# Fitting an antibody to a bacterial multiubiquitin domain-containing protein

The starting design is an antibody Fv whose heavy chain (HC) and light chain (LC) close around a loop on its target, a bacterial multiubiquitin domain-containing protein. Every structure and binding effect here is a computed prediction, and nothing has been measured.

Target sequence: MPETETKESAEKRPHKFHIKIDRAEYTVTEKVMTGAELRHVPPMPIGADRDLFEVIPGKPDRLIGDTDGVEIHDGIRFFTAPRQINPGA

Starting design: VH: EVQLVQSGAEVKEPGSSVKVSCKASGGTSSKSAISWVRQAPGQGLEWMGVIQRTVDTANYAQKFQGRVTITADESTTTVYMELSSLRSDDTALYYCARLNSKFSLSGAIYWFFDPWGQGTLVTVSS VL: AIRMTQSPSSLSASVGDRVTITCRASQSIGSELNWYQQKPGKAPKVLIYGAKNLESGVPSRFSGSGSGTDFTLTISRLQPEDFATYYCQQLFSPDRSFGGGTKVEIK

The predicted pose of the binder on its target:
Amino acid sequence: MPETETKESAEKRPHKFHIKIDRAEYTVTEKVMTGAELRHVPPMPIGADRDLFEVIPGKPDRLIGDTDGVEIHDGIRFFTAPRQINPGA
Amino acid sequence: EVQLVQSGAEVKEPGSSVKVSCKASGGTSSKSAISWVRQAPGQGLEWMGVIQRTVDTANYAQKFQGRVTITADESTTTVYMELSSLRSDDTALYYCARLNSKFSLSGAIYWFFDPWGQGTLVTVSS
Amino acid sequence: AIRMTQSPSSLSASVGDRVTITCRASQSIGSELNWYQQKPGKAPKVLIYGAKNLESGVPSRFSGSGSGTDFTLTISRLQPEDFATYYCQQLFSPDRSFGGGTKVEIK
Repeated sequence: MPETETKESAEKRPHKFHIKIDRAEYTVTEKVMTGAELRHVPPMPIGADRDLFEVIPGKPDRLIGDTDGVEIHDGIRFFTAPRQINPGA
Repeated sequence: EVQLVQSGAEVKEPGSSVKVSCKASGGTSSKSAISWVRQAPGQGLEWMGVIQRTVDTANYAQKFQGRVTITADESTTTVYMELSSLRSDDTALYYCARLNSKFSLSGAIYWFFDPWGQGTLVTVSS
Repeated sequence: AIRMTQSPSSLSASVGDRVTITCRASQSIGSELNWYQQKPGKAPKVLIYGAKNLESGVPSRFSGSGSGTDFTLTISRLQPEDFATYYCQQLFSPDRSFGGGTKVEIK
């Protein structure tokens, strides 16, 4: 895991979830996260020039708005793409 | 304990380029994000850009866009910052810093720069 | 880009004084603000991350407060080793901007 997290701070009794955003893995501890919160998980926040999507196996990708809540499970995957008119929102 | 060790001081002519290295030591080969920050004599800190090796991307402050390039060597845990078209007001101490993180008690993640390299003085003669 | 305005730019204080430094963001940054200490000839060192969380090994006389646009670093009882320059930095937006710094000098 190429995450920059140090050993000293990740250990809490809360459940830890390993998530992917684009090609990188992160650890989060919240069962529900908004799109805004997810955008701030990486070391560089995901800017407004990009859309955030949840990958749902067997279904179309879900566009995540800043206030949309997402139930987090271990192995959940997201990706970002440049915000543009062509993608359906 | 991770340490960041930077290359030595440089004296450069206006119009030339400088390439400063930043090597992690005392830890595993990590794909930590590395930022560059400069400080002109007697002045404050100025963020220049970042490389995120986990997603193979670099981002630059608008002021330096087009003049700065930040790269990484996969094999040596070394990050480089190159600044081109140097001018006298580029005289500064250049730092690399690792983006580190901690969770709050509520589970929120917070990023910060720790550790920092020792700094590399670049002097552009006028 | 988010501008960070730090005040005062310098101050003079005596050992034992309570020192307060402020940082104002041009737009809300939530709690994504860090405080760094820099002594002459040294790299900056993180004191506080996420507005109020004290980094390991930093004395408890340092505290941080605030959210949104207005943030404060307080040194409750200034010590000789605290004469330094202090910087805030926002990490809410990609531009990662620093405040202009506050030099704390001996009176």

Residues are numbered sequentially along each chain, not by an antibody numbering scheme.

The interface centers on target His40 through Pro45. HC Ala33, Gln52, Leu99 and Trp111 surround target Pro43, and Trp111 also hydrogen-bonds to the backbone of target Val41 and Pro42. Target Met44 lies against HC Trp47, Val50 and Gln52 and LC Arg96. LC Glu32 and Phe92 meet target His40, LC Pro94 touches target Pro45, and HC Phe103 reaches a nearby strand.

## HC K31H, V50F and T54V

HC Lys31 has no steady target contact, Val50 rests against target Met44, and Thr54 grazes target Arg23 and Ala24. Carrying all three mutations, the binder is predicted to form a far weaker interaction than the starting design.

No reliable pose emerges. A phenylalanine may crowd Met44, but the three effects cannot be separated.

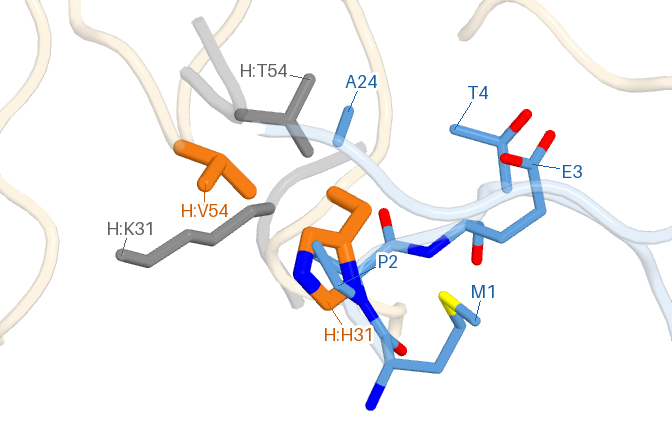
HC K31H and T54V laid onto the earlier pose near target Met1 to Thr4 and Ala24, with old side chains gray, new ones orange and target residues blue. The close-ups each come from a single predicted structure, whose polar contacts are dashed; the text follows the consensus of the predictions, so the two can differ.

## LC L91Y

LC Leu91, in CDR-L3, only brushes target Pro45. With L91Y installed, the design is expected to be a much poorer binder.

Its placement on the target is uncertain. So faint a contact does not explain the loss, though the larger ring might disturb neighboring binder loops.

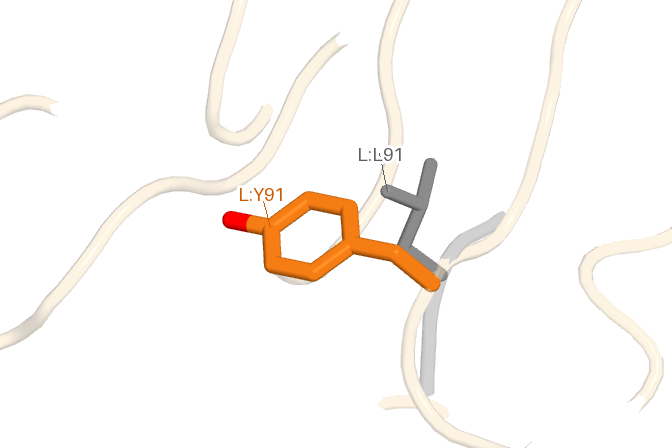
LC L91Y, with no target residue close enough to draw.

## HC F103R

HC Phe103 extends from CDR-H3 to lie on target Thr27 and Val28. Modelled binding for the F103R variant shows a large loss relative to the starting design.

The complex has no well-defined arrangement. A flexible, charged side chain is probably a poor substitute for a flat ring lying along a strand.

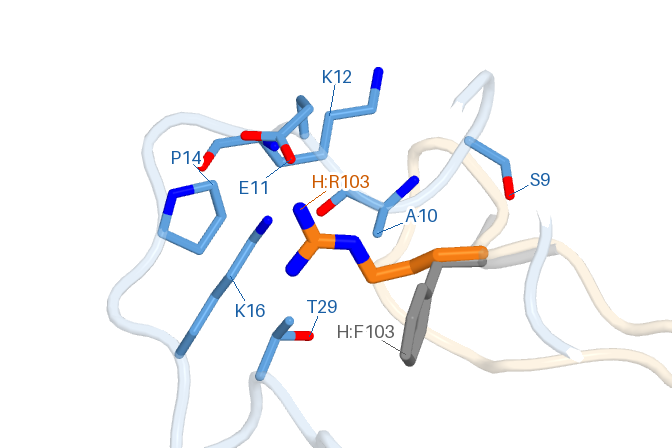
HC F103R laid onto the earlier pose, near target Ser9 to Lys12, Pro14, Lys16 and Thr29.

## HC Q52E

HC Gln52, in CDR-H2, touches target Pro43 and Met44. Carrying Q52E, the binder forms a weaker predicted interaction.

The new contacts cannot be read with confidence. Glutamate keeps glutamine's shape but gives up its hydrogen-bond donor and adds a charge, which is likely costly to bury beside nonpolar residues.

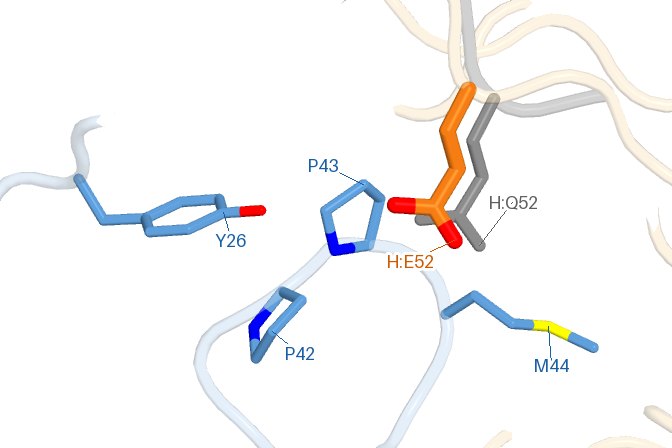
HC Q52E beside target Tyr26, Pro42, Pro43 and Met44.

## HC K31L and A33M with LC F92S

HC Lys31 has no lasting partner, HC Ala33 sits against target Pro43, and LC Phe92 leans on target His40. With these three mutations, the design is computed to be a far inferior binder.

It finds no convincing pose. Methionine could overfill the space by Pro43, and serine removes a ring from His40, but neither is tested alone.

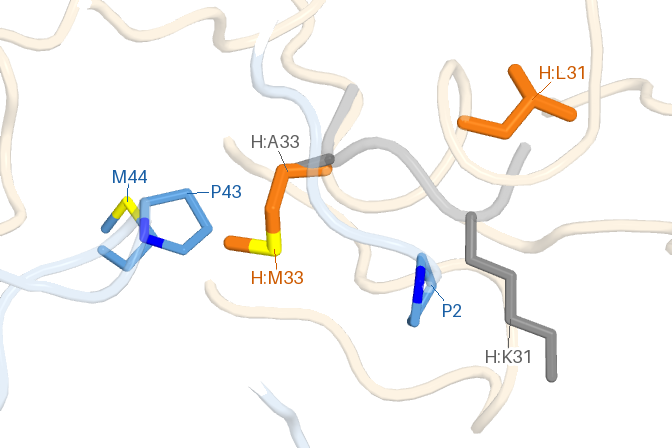
HC A33M and K31L laid onto the earlier pose, near target Pro2, Pro43 and Met44.

## HC S32G and N100T with LC L91W

All three original contacts are faint: HC Ser32 with target Thr4, HC Asn100 with target Thr4 and Glu5, and LC Leu91 with target Pro45. Predicted binding for this variant falls far below that of the starting design.

The pose is again unresolved. A bulky ring at LC 91 echoes L91Y, although the HC mutations may contribute too.

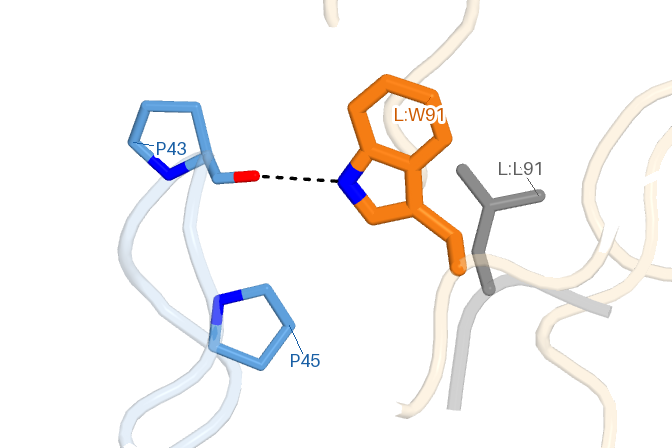
LC L91W near target Pro43 and Pro45.

## HC N59H

HC Asn59, in CDR-H2, just reaches target Met44. Carrying N59H, the binder is expected to hold the target less tightly.

There is no dependable pose to inspect, and the light original contact leaves the cause unclear.

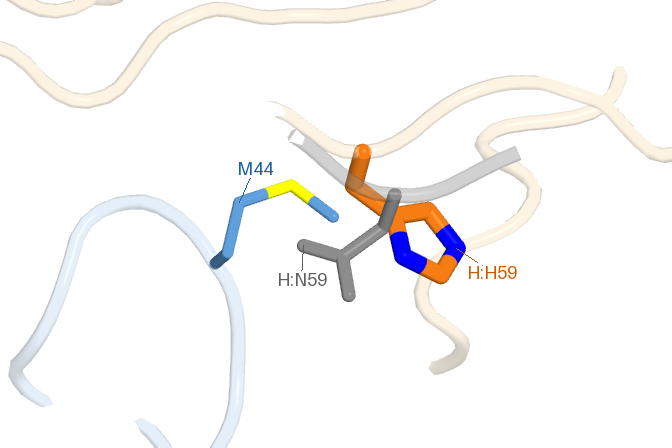
HC N59H beside target Met44.

## HC L99I

HC Leu99, at the base of CDR-H3, presses against target Pro43. With L99I installed, the design is predicted to be a much worse binder.

It no longer settles reliably on the target. Isoleucine is just as large and nonpolar but branches closer to the backbone, which suggests that exact shape matters here.

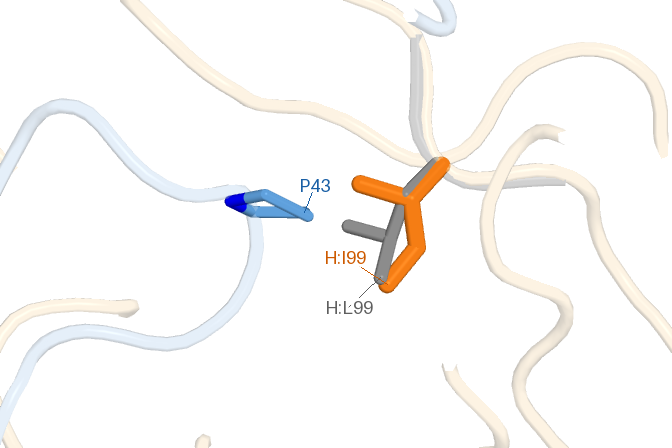
HC L99I laid onto the earlier pose, next to target Pro43.

## LC R96E

LC Arg96 hydrogen-bonds to the backbone of target Pro43 and lies along target Met44. For the R96E variant, the computed result is a large loss in binding.

No clear pose remains. Glutamate cannot donate a hydrogen bond to a backbone carbonyl, and its negative charge would probably sit badly near one.

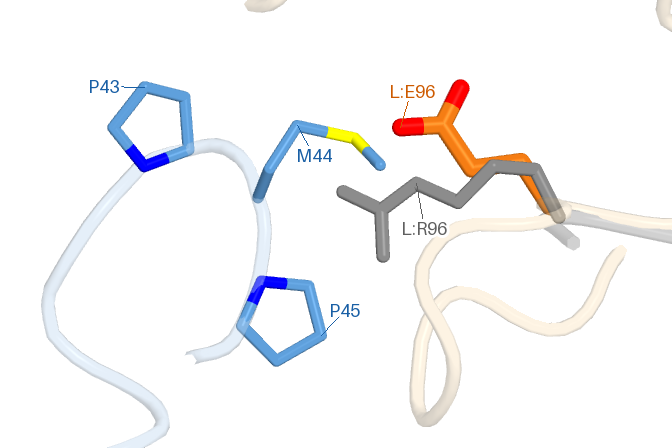
LC R96E laid onto the earlier pose, near target Pro43, Met44 and Pro45.

## HC K31P, F103I and G107R

HC Lys31 has no consistent contact, Phe103 covers target Thr27 and Val28, and Gly107 skims target Thr29. Carrying this trio, the binder forms a far weaker modelled interaction.

Its position is poorly determined. Losing the ring may matter, as with F103R, but adding a proline and replacing a glycine could each reshape a loop.

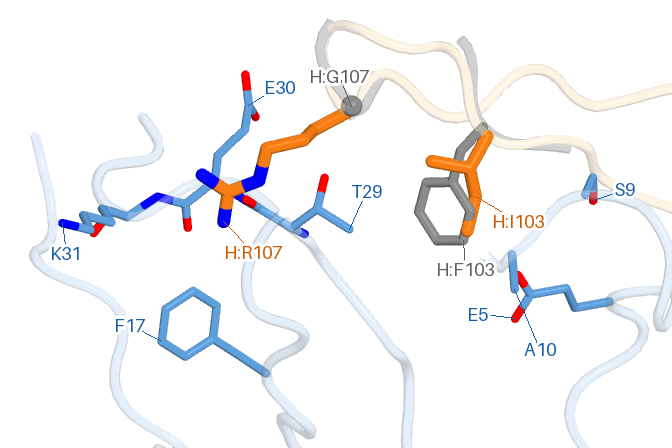
HC F103I and G107R laid onto the earlier pose, near target residues including Phe17, Thr29, Glu30 and Lys31.

## LC P94T

LC Pro94, in CDR-L3, rests on target Pro45. With P94T installed, the design is predicted to be a superior binder, and it becomes the best design so far.

LC Thr94 now lies against target Met44. Threonine offers a methyl group and a hydroxyl while freeing the backbone from proline's ring, which may let the loop fit more closely.

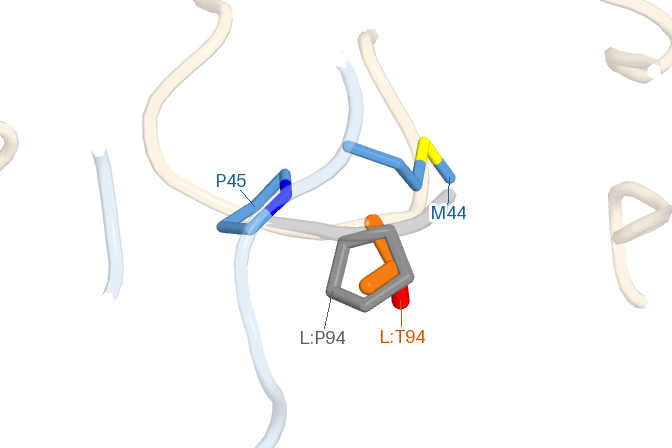
LC P94T beside target Met44 and Pro45.

## LC R96F

With P94T carried forward, LC Arg96 still bonds to the backbone of target Pro43 and touches target Met44. Predicted binding for the R96F variant is far below that of the best design so far.

The pose becomes unreliable. Phenylalanine cannot supply the hydrogen bond, and in this setting nothing seems to compensate.

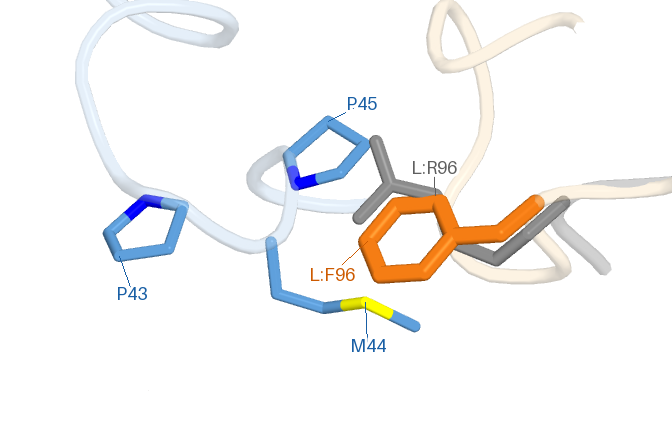
LC R96F laid onto the earlier pose, near target Pro43, Met44 and Pro45.

## HC F103T

In the P94T design, HC Phe103 spans target Thr27, Val28 and Thr29. Carrying F103T, the binder is expected to interact much more weakly.

No trustworthy pose is found. Threonine is probably too small to cover this stretch. Together with the arginine result, that points to a need for a broad, nonpolar surface.

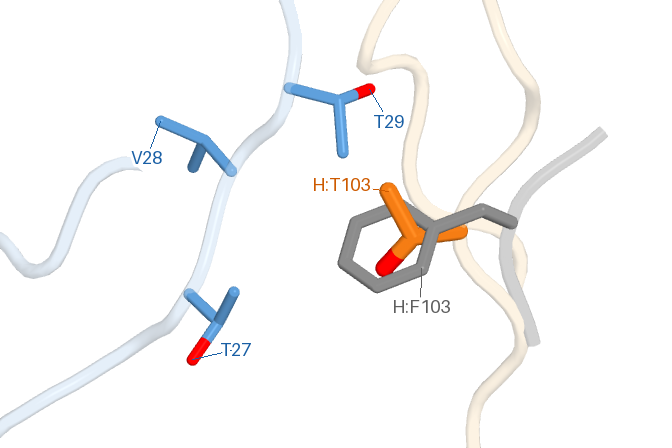
HC F103T laid onto the earlier pose, beside target Thr27, Val28 and Thr29.

## LC E32Y

LC Glu32, in CDR-L1, both touches and hydrogen-bonds to target His40. With E32Y installed, the design is computed to be a far better binder, and it takes over as the best design so far.

The pose shifts, and LC Tyr32 lies against His40 without the hydrogen bond. A broad aromatic face may suit histidine better than a carboxylate, which is costly to strip of water. The shift could contribute as well.

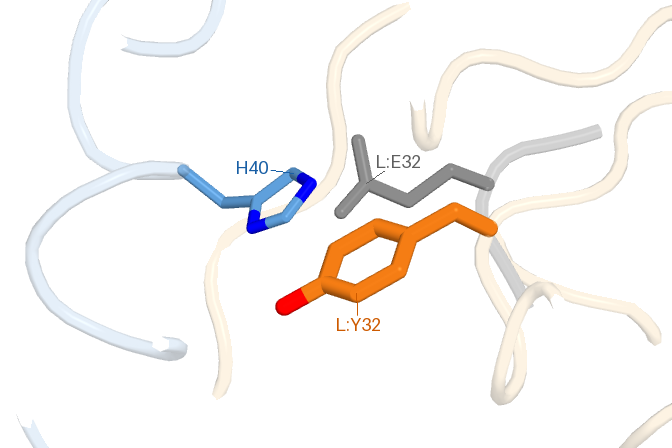
LC E32Y beside target His40.

## HC T57M

The best design so far now carries LC P94T and E32Y, and its HC Thr57, in CDR-H2, has no steady target contact. Modelled binding for the T57M variant comes out about level, so the mutation is not kept.

Although the pose moves, methionine finds no stable partner either, which likely explains the tie.

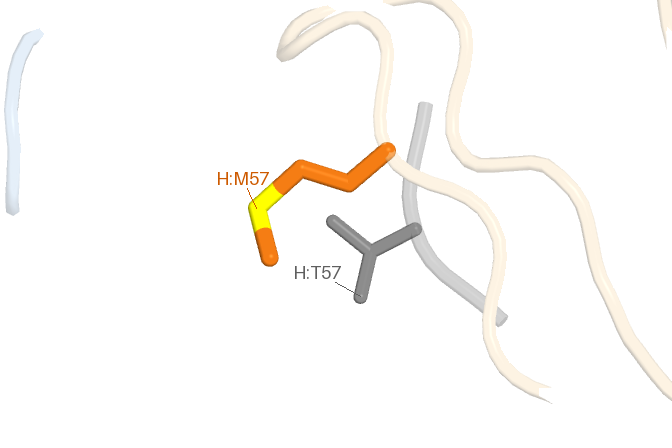
HC T57M, with no target residue close enough to draw.

## HC G107I

In the best design so far, the backbone of HC Gly107 hydrogen-bonds to target Thr29. Carrying G107I, the binder forms a far weaker predicted interaction.

The pose shifts, the bond disappears, and isoleucine only grazes target Thr29 and Glu30. Glycine's lack of a side chain probably lets CDR-H3 bend and approach closely enough to bond.

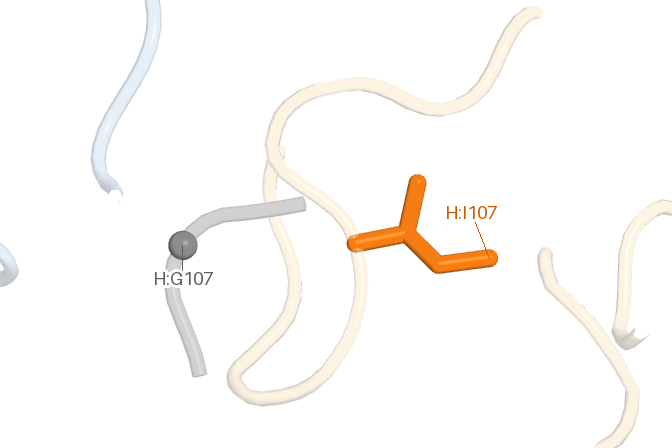
HC G107I, with the old binder laid onto the new pose and no target residue close enough to draw.

## LC Y32I, S56N and L91V

LC Tyr32 lies on target His40, Leu91 now brushes the same residue, and Ser56 has no regular contact. With all three mutations installed, the design is expected to be a much poorer binder.

LC Ile32 still touches His40, Val91 skims His40 and target Pro45, and Asn56 stays unengaged. The pose shifts, and HC Gly107 loses its bond to target Thr29. That loss or the missing ring could be responsible, but no single mutation can be blamed.

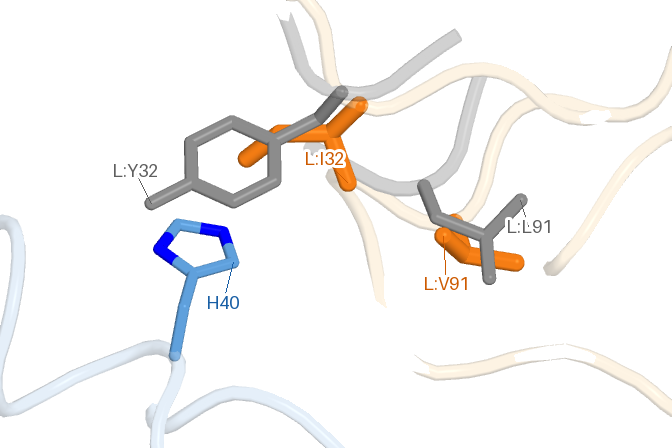
LC Y32I and L91V near target His40.

## HC T57M and A108H with LC R96F

Neither HC Thr57 nor HC Ala108 contacts the target steadily, while LC Arg96 bonds to the backbone of target Pro43 and touches target Met44. For this variant, the predicted result is a gain in binding over the best design so far, and all three mutations are kept.

In a shifted pose, HC His108 touches and hydrogen-bonds to target Glu37, HC Met57 reaches target Met44, and LC Phe96 rests on target Pro45. HC Gln52 gains a hydrogen bond to target Tyr26, while HC Trp47 leaves Met44.

Alone, T57M made little predicted difference, and R96F was very damaging before E32Y arrived. The new contacts may offset arginine's lost bond, but A108H is never tested alone, so the credit belongs to the combination.

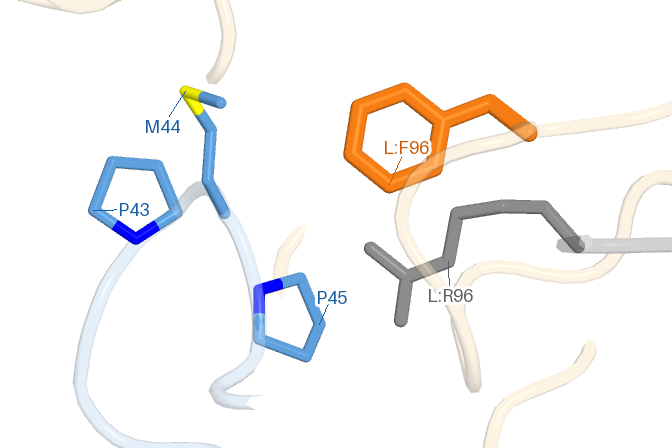
LC R96F beside target Pro43, Met44 and Pro45.

## The final design

The best design overall carries HC T57M and A108H with LC E32Y, P94T and R96F. It is predicted to bind far better than the starting design, and its modelled interface is confident.

Final design: VH: EVQLVQSGAEVKEPGSSVKVSCKASGGTSSKSAISWVRQAPGQGLEWMGVIQRTVDMANYAQKFQGRVTITADESTTTVYMELSSLRSDDTALYYCARLNSKFSLSGHIYWFFDPWGQGTLVTVSS VL: AIRMTQSPSSLSASVGDRVTITCRASQSIGSYLNWYQQKPGKAPKVLIYGAKNLESGVPSRFSGSGSGTDFTLTISRLQPEDFATYYCQQLFSTDFSFGGGTKVEIK

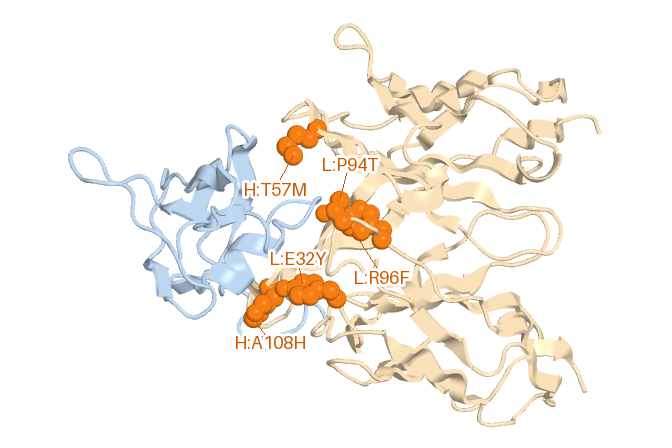
The whole final complex, with the target pale blue, the binder pale orange and side chains that differ from the start as orange spheres.

## What this target wants from a binder

The predictions favor a close, largely nonpolar fit around target Pro43, Met44 and Pro45. HC Ala33, Leu99 and Trp111 cradle Pro43, with Trp111 also bonding to the target backbone. HC Val50, neutral HC Gln52, HC Met57 and LC Thr94 surround Met44, and Thr94 also bonds to the backbone of Pro45.

Around that core, they favor aromatic rings: LC Tyr32 and Phe92 at target His40, and HC Phe103 across target Thr27 to Thr29. A hydrogen-bonding histidine at HC 108 appears to suit target Glu37. LC 96 does well with arginine, and with phenylalanine only in the final combination.

They argue against negative charge at HC 52 or LC 96, bulky rings at LC 91, histidine at HC 59, and replacing HC Phe103 or Gly107. Even swapping leucine for isoleucine at HC 99 carries a large predicted cost.